# Side-chain chemistry at a nanobody interface with ferrous iron transport protein A

The target, ferrous iron transport protein A, had the sequence: MPSSPVELLRSLAPGTRVVVRRRIEGGFADTLGDLVAHDGATVTIRTRRGNAVVLLEDVVAAKPVPPPPPRRAARRPEG

The starting nanobody had the sequence: QVQLVESGGGLVQTGGSLRLSCAASGRTSGIRLMGWFRQAPGKEREFVSSILVSSGRTFYANSVKGRFTISRDNAKNTVYLQMNSLKAEDTAVYYCAAVTHTLTGGDYYSPDYYWGQGTQVTVSS

Here is the predicted structure of the unmutated complex.
Amino acid sequence: MPSSPVELLRSLAPGTRVVVRRRIEGGFADTLGDLVAHDGATVTIRTRRGNAVVLLEDVVAAKPVPPPPPRRAARRPEG
Amino acid sequence: QVQLVESGGGLVQTGGSLRLSCAASGRTSGIRLMGWFRQAPGKEREFVSSILVSSGRTFYANSVKGRFTISRDNAKNTVYLQMNSLKAEDTAVYYCAAVTHTLTGGDYYSPDYYWGQGTQVTVSS
Repeated sequence: MPSSPVELLRSLAPGTRVVVRRRIEGGFADTLGDLVAHDGATVTIRTRRGNAVVLLEDVVAAKPVPPPPPRRAARRPEG
Repeated sequence: QVQLVESGGGLVQTGGSLRLSCAASGRTSGIRLMGWFRQAPGKEREFVSSILVSSGRTFYANSVKGRFTISRDNAKNTVYLQMNSLKAEDTAVYYCAAVTHTLTGGDYYSPDYYWGQGTQVTVSS
């Protein structure tokens, strides 16, 4: 089992949807999107605005997005 | 902002060697990572190698491990890629890249790498 968020990110296949929290000046930032690449020092996450490059040494938390059905809306697939 | 200028590309025979250089200028004090990517015609750009400014730790794509070596000089504004045992599959435009940012809040402000203009490497028999 991964023992850190960095190990978790390295274990995930490209295409997996993730949320990553990283340390920044004055606080933290979250990045949500599809994992595109790992290069040892960074991961690249494709967001609606384009690629976001995250230094792994800044990462404090990460997880895959919960299974697709859904949040509350998907519990009622019939209109 | 940061400007990256590559040099050292050219034509070389299979089995040969080249050394690429990338000089950074402008607001270089914030650079956290420098590295190399490459793009062959009709293919997506792919990671080759990088080096962390904080620790000097190096990283390599599996396809180049044992053949390529990244290094950074003491001035911390120039990185090199020593490319040995070159193969036809190494033919590509090689781009220097840098990461200079700490992002704030959400995926809205997760900027991409800074990129150089690229230098062509062509490996022929």

The site spanned target strand residues R22, D39, T42, V53 and L55, loop residues including G40 and A41, and the helical acids E57 and D58. The nanobody met it with all three binding loops (CDR1 to CDR3) and framework residue F47. Numbering is sequential along each chain and follows no antibody scheme.

Every structure and binding outcome described here was computed, not measured. Each round applied edits to the best nanobody so far, called the template, and was judged against it.

## The binding loops over the target's strands

In round 1, R32G/Y108F/Y109D was predicted to diminish binding severely. In the template, CDR1 residue R32 lay against target L55 and formed salt bridges with target E57 and D58, whereas the CDR3 tyrosines only grazed the target. The variant could not be placed reliably. Loss of the arginine was a plausible cause, but the edits were not separated.

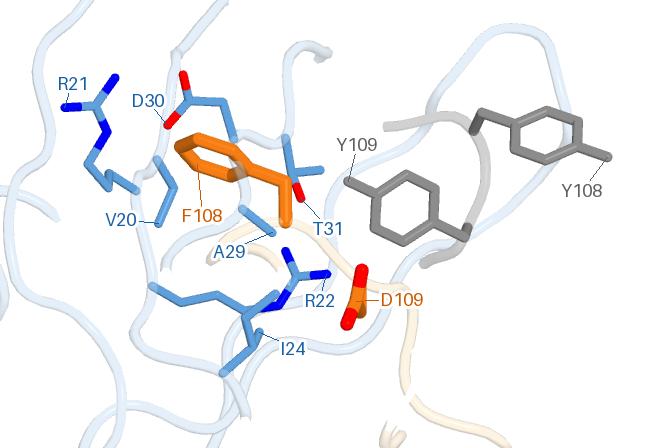
Y108F and Y109D overlaid on the template's pose near target R22, I24 and D30, with old side chains gray, new ones orange and target residues blue. Each close-up shows one of several predicted models, with close polar atoms joined by dashes; some don't hold up in repeat predictions, and the text doesn't count them.

Round 2 tested Y113P alone, and computed binding fell sharply. This CDR3 tyrosine had hydrogen-bonded to target T42 and rested against target V53; with proline, no dependable complex emerged. Proline has neither the reach nor the hydroxyl for that role and may also have distorted the loop.

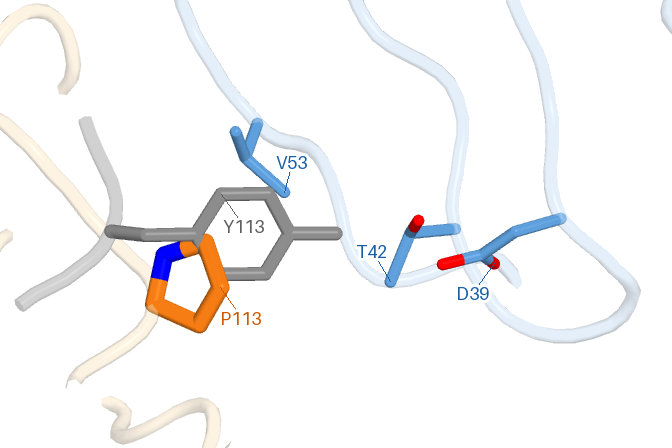
Y113P beside target D39, T42 and V53.

The predicted effect of F59W/V99G/Y108L in round 3 was strongly negative. F59 in CDR2 had covered target G40 and A41, and V99 in CDR3 had touched target L55. A bulkier ring might have crowded the former patch while glycine uncovered the latter, but without a trustworthy model neither idea could be checked.

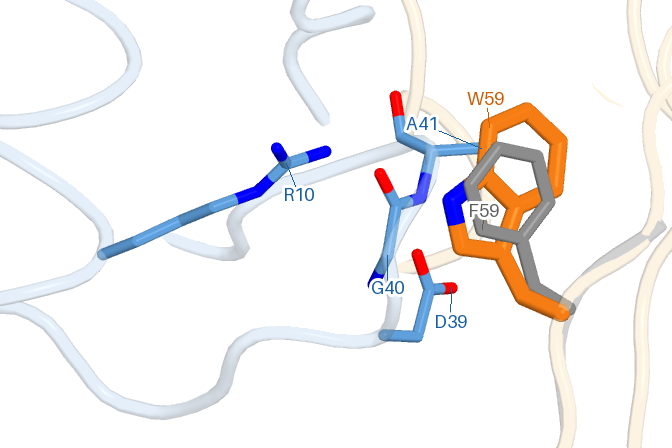
F59W overlaid on the template's pose near target R10, D39, G40 and A41.

With T102V/G105E/P111G, all in CDR3, computed binding went down in round 4. Position 102 had no stable contact before or after, and position 105 lost a faint touch on target I24. G111 gained a main-chain hydrogen bond with target V53 as binder H101 lost its bond to that residue. This exchange did not clearly explain the decline.

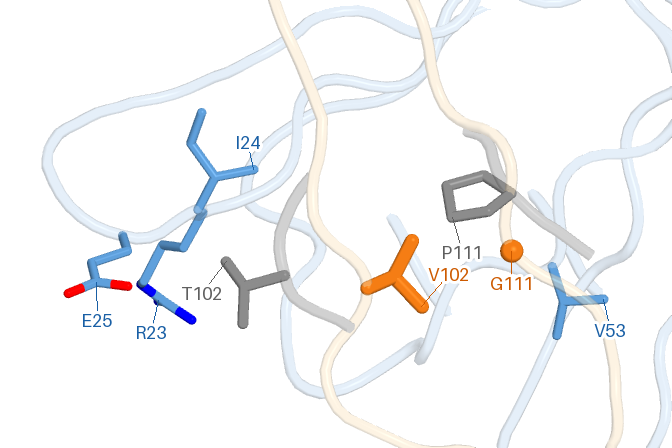
P111G and T102V with target R23, I24, E25 and V53.

R32D/L33V/T104V, in round 5, was predicted to be highly damaging, and its placement was uncertain. Aspartate put a negative charge where R32 had paired with target E57 and D58, and valine shortened L33, which had lain against target A41 and L55. Either CDR1 edit could have contributed; T104 in CDR3 had only brushed target I24.

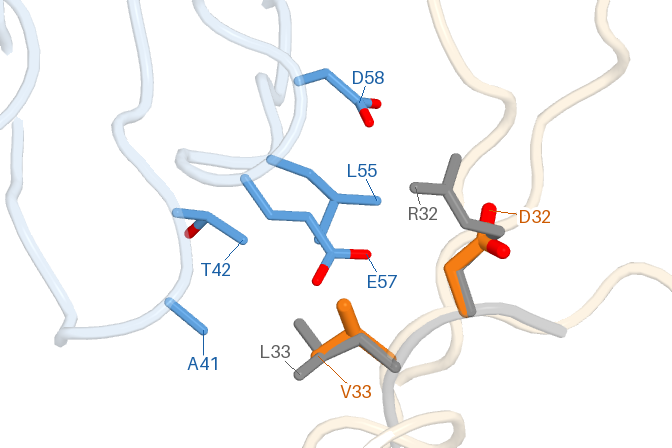
L33V and R32D overlaid on the template's pose near target A41, L55, E57 and D58.

## CDR2, CDR3 and the region around target R22

In round 6, S54R/D107P/S110N was predicted to boost binding and became the template. In CDR2, R54 gave up the serine's hydrogen bond to target E57 and found no stable partner. In CDR3, P107 settled against target I24 and A29, replacing an aspartate that had grazed the like-charged target D30. N110 stayed against target A52 but traded the serine's bond to target R22 for bonds to target T47 and the G50 backbone.

Nearby, the main chains of binder Y108 and Y109 gained hydrogen bonds to target R49 and R22, respectively, and binder P111 met R22, while binder H101 lost its bond to target V53. A better-seated CDR3 was a reasonable interpretation, although no single edit could be credited.

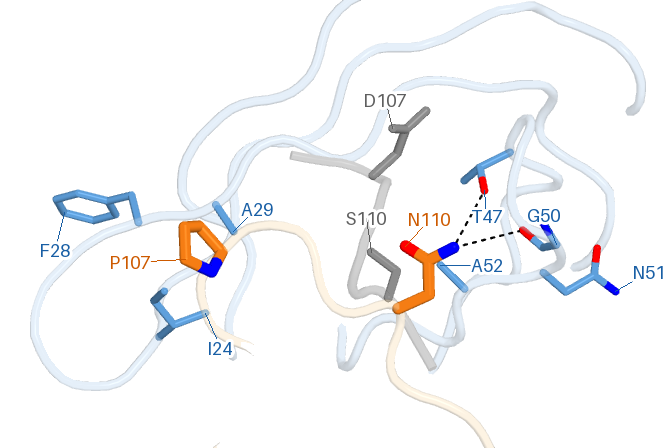
S110N and D107P with target I24, A29, T47, G50 and A52.

Computed binding dropped steeply with Y108P in round 7. The main-chain bond to target R49 vanished, as did distant contacts of binder F37, F47 and L52 with target D39, G40 and A41. Such widespread losses suggested that proline's constrained backbone had altered how the whole nanobody sat.

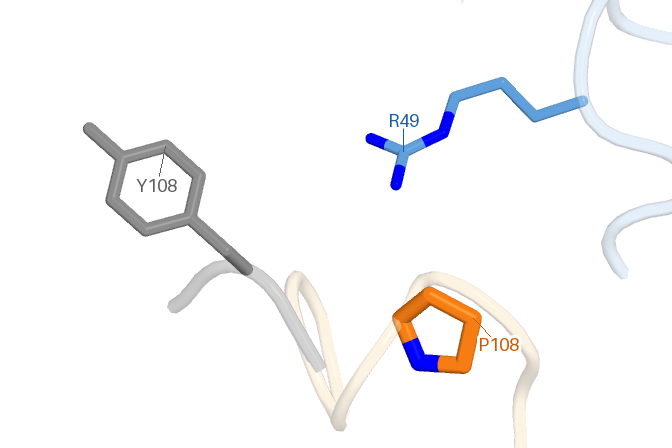
Y108P near target R49, with the template overlaid on the variant's pose.

Y109D, alone in round 8, was predicted to be tolerated, with no clear gain, and was not kept. The main-chain bond to target R22 faded to a marginal contact, and binder P107 left target A29. The tyrosine ring thus seemed dispensable, which cast suspicion for round 1 on the other edits.

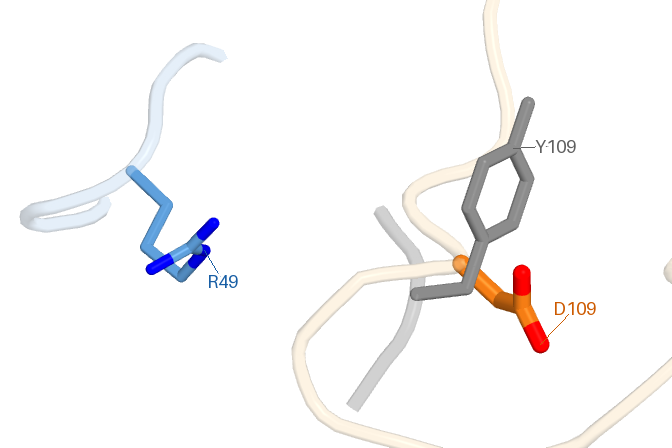
Y109D shown with target R49.

Round 9 introduced L52I in CDR2, and the predicted effect was negative. Isoleucine touched target A41 and E57 just as leucine had. Elsewhere, binder T102 gained a hydrogen bond to target D58 and binder L103 met target R23 and I24, while binder Y108 lost its bond to target R49. The contacts offered no clear explanation, though isoleucine's branch near the backbone may have fitted less well.

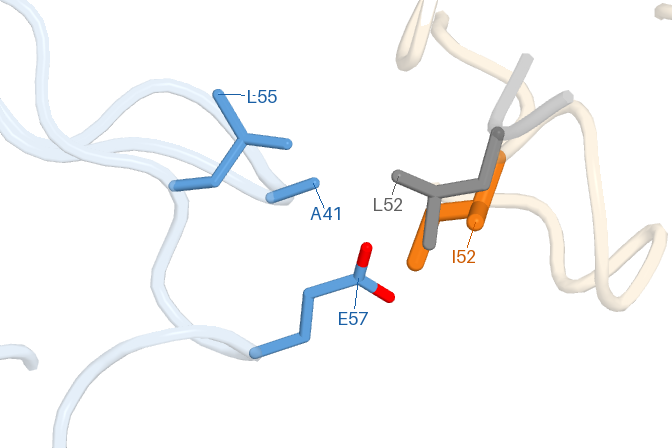
L52I beside target A41, L55 and E57.

F59I/Y109V/Y113H was predicted to diminish binding greatly in round 10, and no credible arrangement was found. It removed the aromatic cover from target G40 and A41 and put a shorter ring where Y113 had engaged target T42 and V53. Both seemed likelier causes than the edit at 109, which had accepted aspartate.

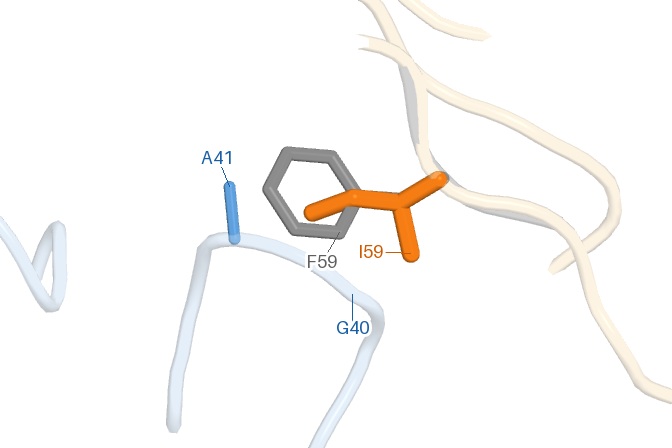
F59I overlaid on the template's pose beside target G40 and A41.

Computed binding was essentially unchanged by L103M in round 11, so the template stood. The leucine had leaned on target E25, and methionine leaned on the adjacent I24. This part of CDR3 apparently accommodated either nonpolar chain.

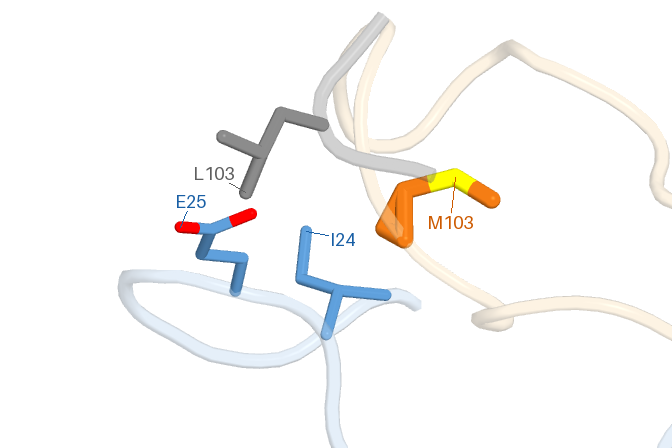
L103M near target I24 and E25, with the template overlaid on the variant's pose.

## The surface from target G40 to L55 and its margins

In round 12, P111L was predicted to be advantageous and was carried forward. Proline had contacted target R22 and V53, with a main-chain bond to the latter; leucine instead reached target L55, and the nanobody shifted. Binder Y113 now also pressed against target T42, while binder V99, P107 and Y108 lost their contacts with target L55, A29 and R49, respectively. Nonpolar contact between the leucines and a snugger Y113 probably outweighed those losses.

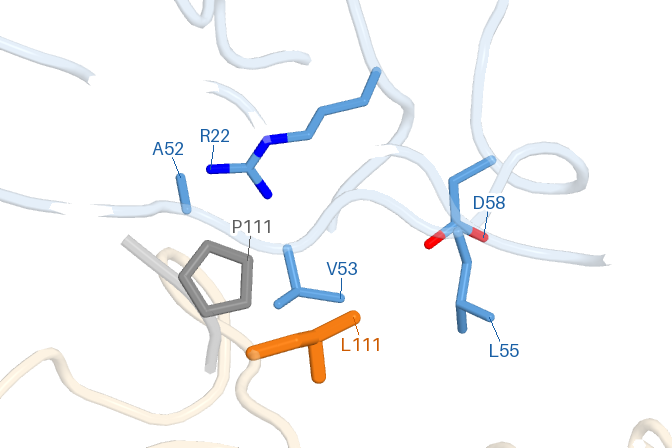
P111L among target R22, A52, V53, L55 and D58.

R32A/Y108I/L111Y, in round 13, sent computed binding far down and left the complex ill defined. Alanine could not form the salt bridges with target E57 and D58, and tyrosine may have been too large for the leucine's place at target L55. Y108 had by then only skimmed target R22, I24 and E25. The individual effects remained unresolved.

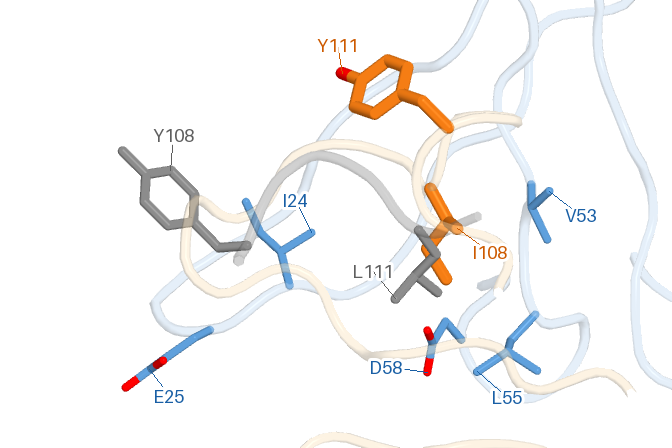
Y108I and L111Y overlaid on the template's pose near target I24, E25, V53, L55 and D58.

The single edit F59N was predicted to be severely damaging in round 14. Asparagine still touched target G40 but no longer A41, and binder L52 also lost A41. Glycine and alanine leave a shallow surface with exposed backbone, which a flat nonpolar ring probably covered better than a small amide.

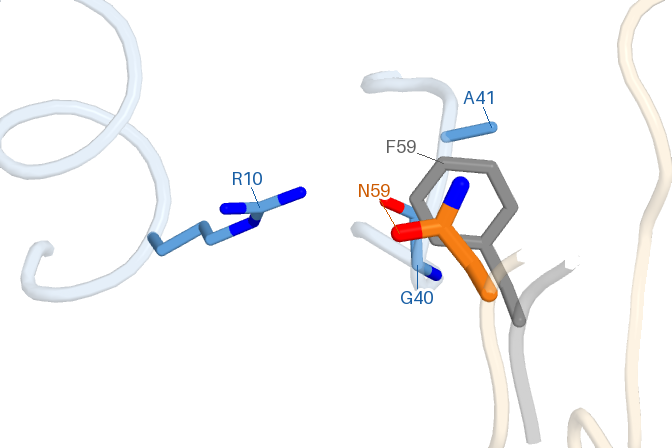
F59N near target R10, G40 and A41.

For R57W/F59L/V99Q in round 15, the predicted effect was heavily negative, with no reliable binding geometry. Binder R57 in CDR2 had sat near the like-charged target R10, and V99 had only grazed target T42 and V53. Any relief of repulsion may have been masked by the loss of the F59 ring from target G40 and A41.

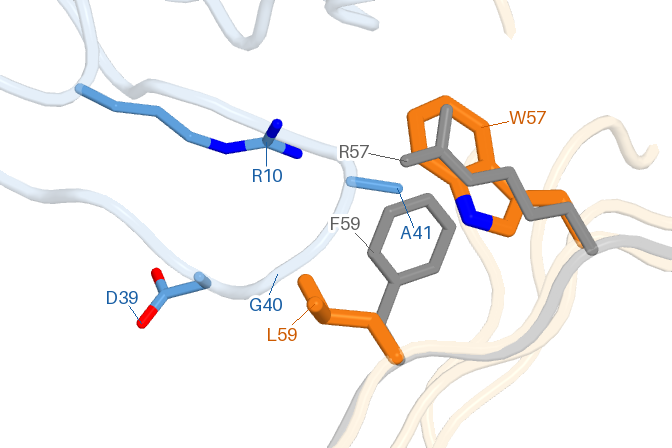
F59L and R57W overlaid on the template's pose near target R10, D39, G40 and A41.

Y108D left computed binding about level in round 16 and was not adopted. Aspartate made a main-chain hydrogen bond to target R22 in place of the tyrosine's glancing contacts. Together with round 7, this suggested that backbone freedom mattered more at 108 than the aromatic ring.

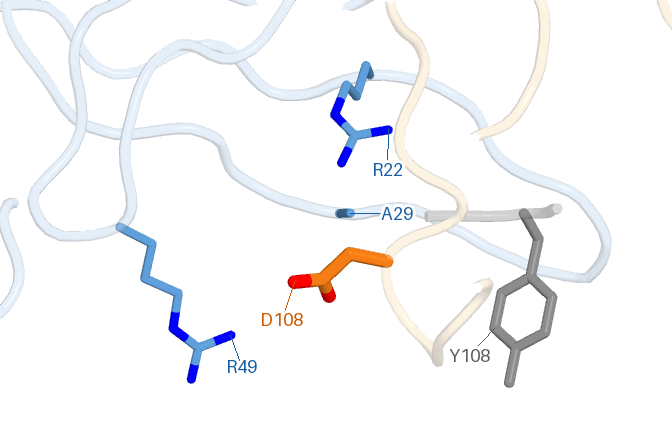
Y108D near target R22, A29 and R49, with the template overlaid on the variant's pose.

## What the predictions favor

The best design came from round 12 and carried S54R/D107P/S110N/P111L. Its interface was modelled with confidence, and its predicted binding was far better than that of the starting nanobody.

Its sequence was: QVQLVESGGGLVQTGGSLRLSCAASGRTSGIRLMGWFRQAPGKEREFVSSILVRSGRTFYANSVKGRFTISRDNAKNTVYLQMNSLKAEDTAVYYCAAVTHTLTGGPYYNLDYYWGQGTQVTVSS

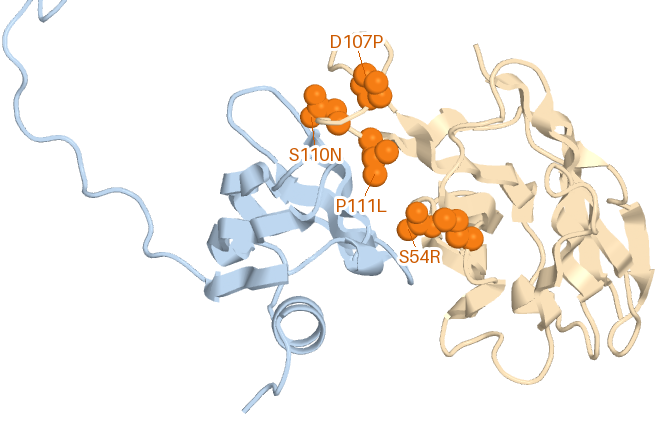
The final complex, with the target pale blue, the nanobody pale orange and side chains that differ from the start as orange spheres.

The predictions favored nonpolar cover over target G40, A41 and L55: phenylalanine at binder position 59 and leucine at 52 and 111. Tyrosine at 113 supplied both a hydrogen bond and ring contact at target T42 and V53. Single edits supported each of these choices. Binder L33 added cover, and framework F37 and F47 lay against target D39. Arginine at 32 complemented target E57 and D58, although it was only ever replaced alongside other edits, and the benefit of R54, P107 and N110 was likewise seen only as a group.

Binder positions 103, 108 and 109 were more permissive, accepting methionine at the first and aspartate at either of the others. Whether binder R57 paid a price for lying near target R10 remained open. The predictions argued against proline at 108 or 113, isoleucine at 52, a small polar side chain at 59 and, less directly, removing the positive charge at 32.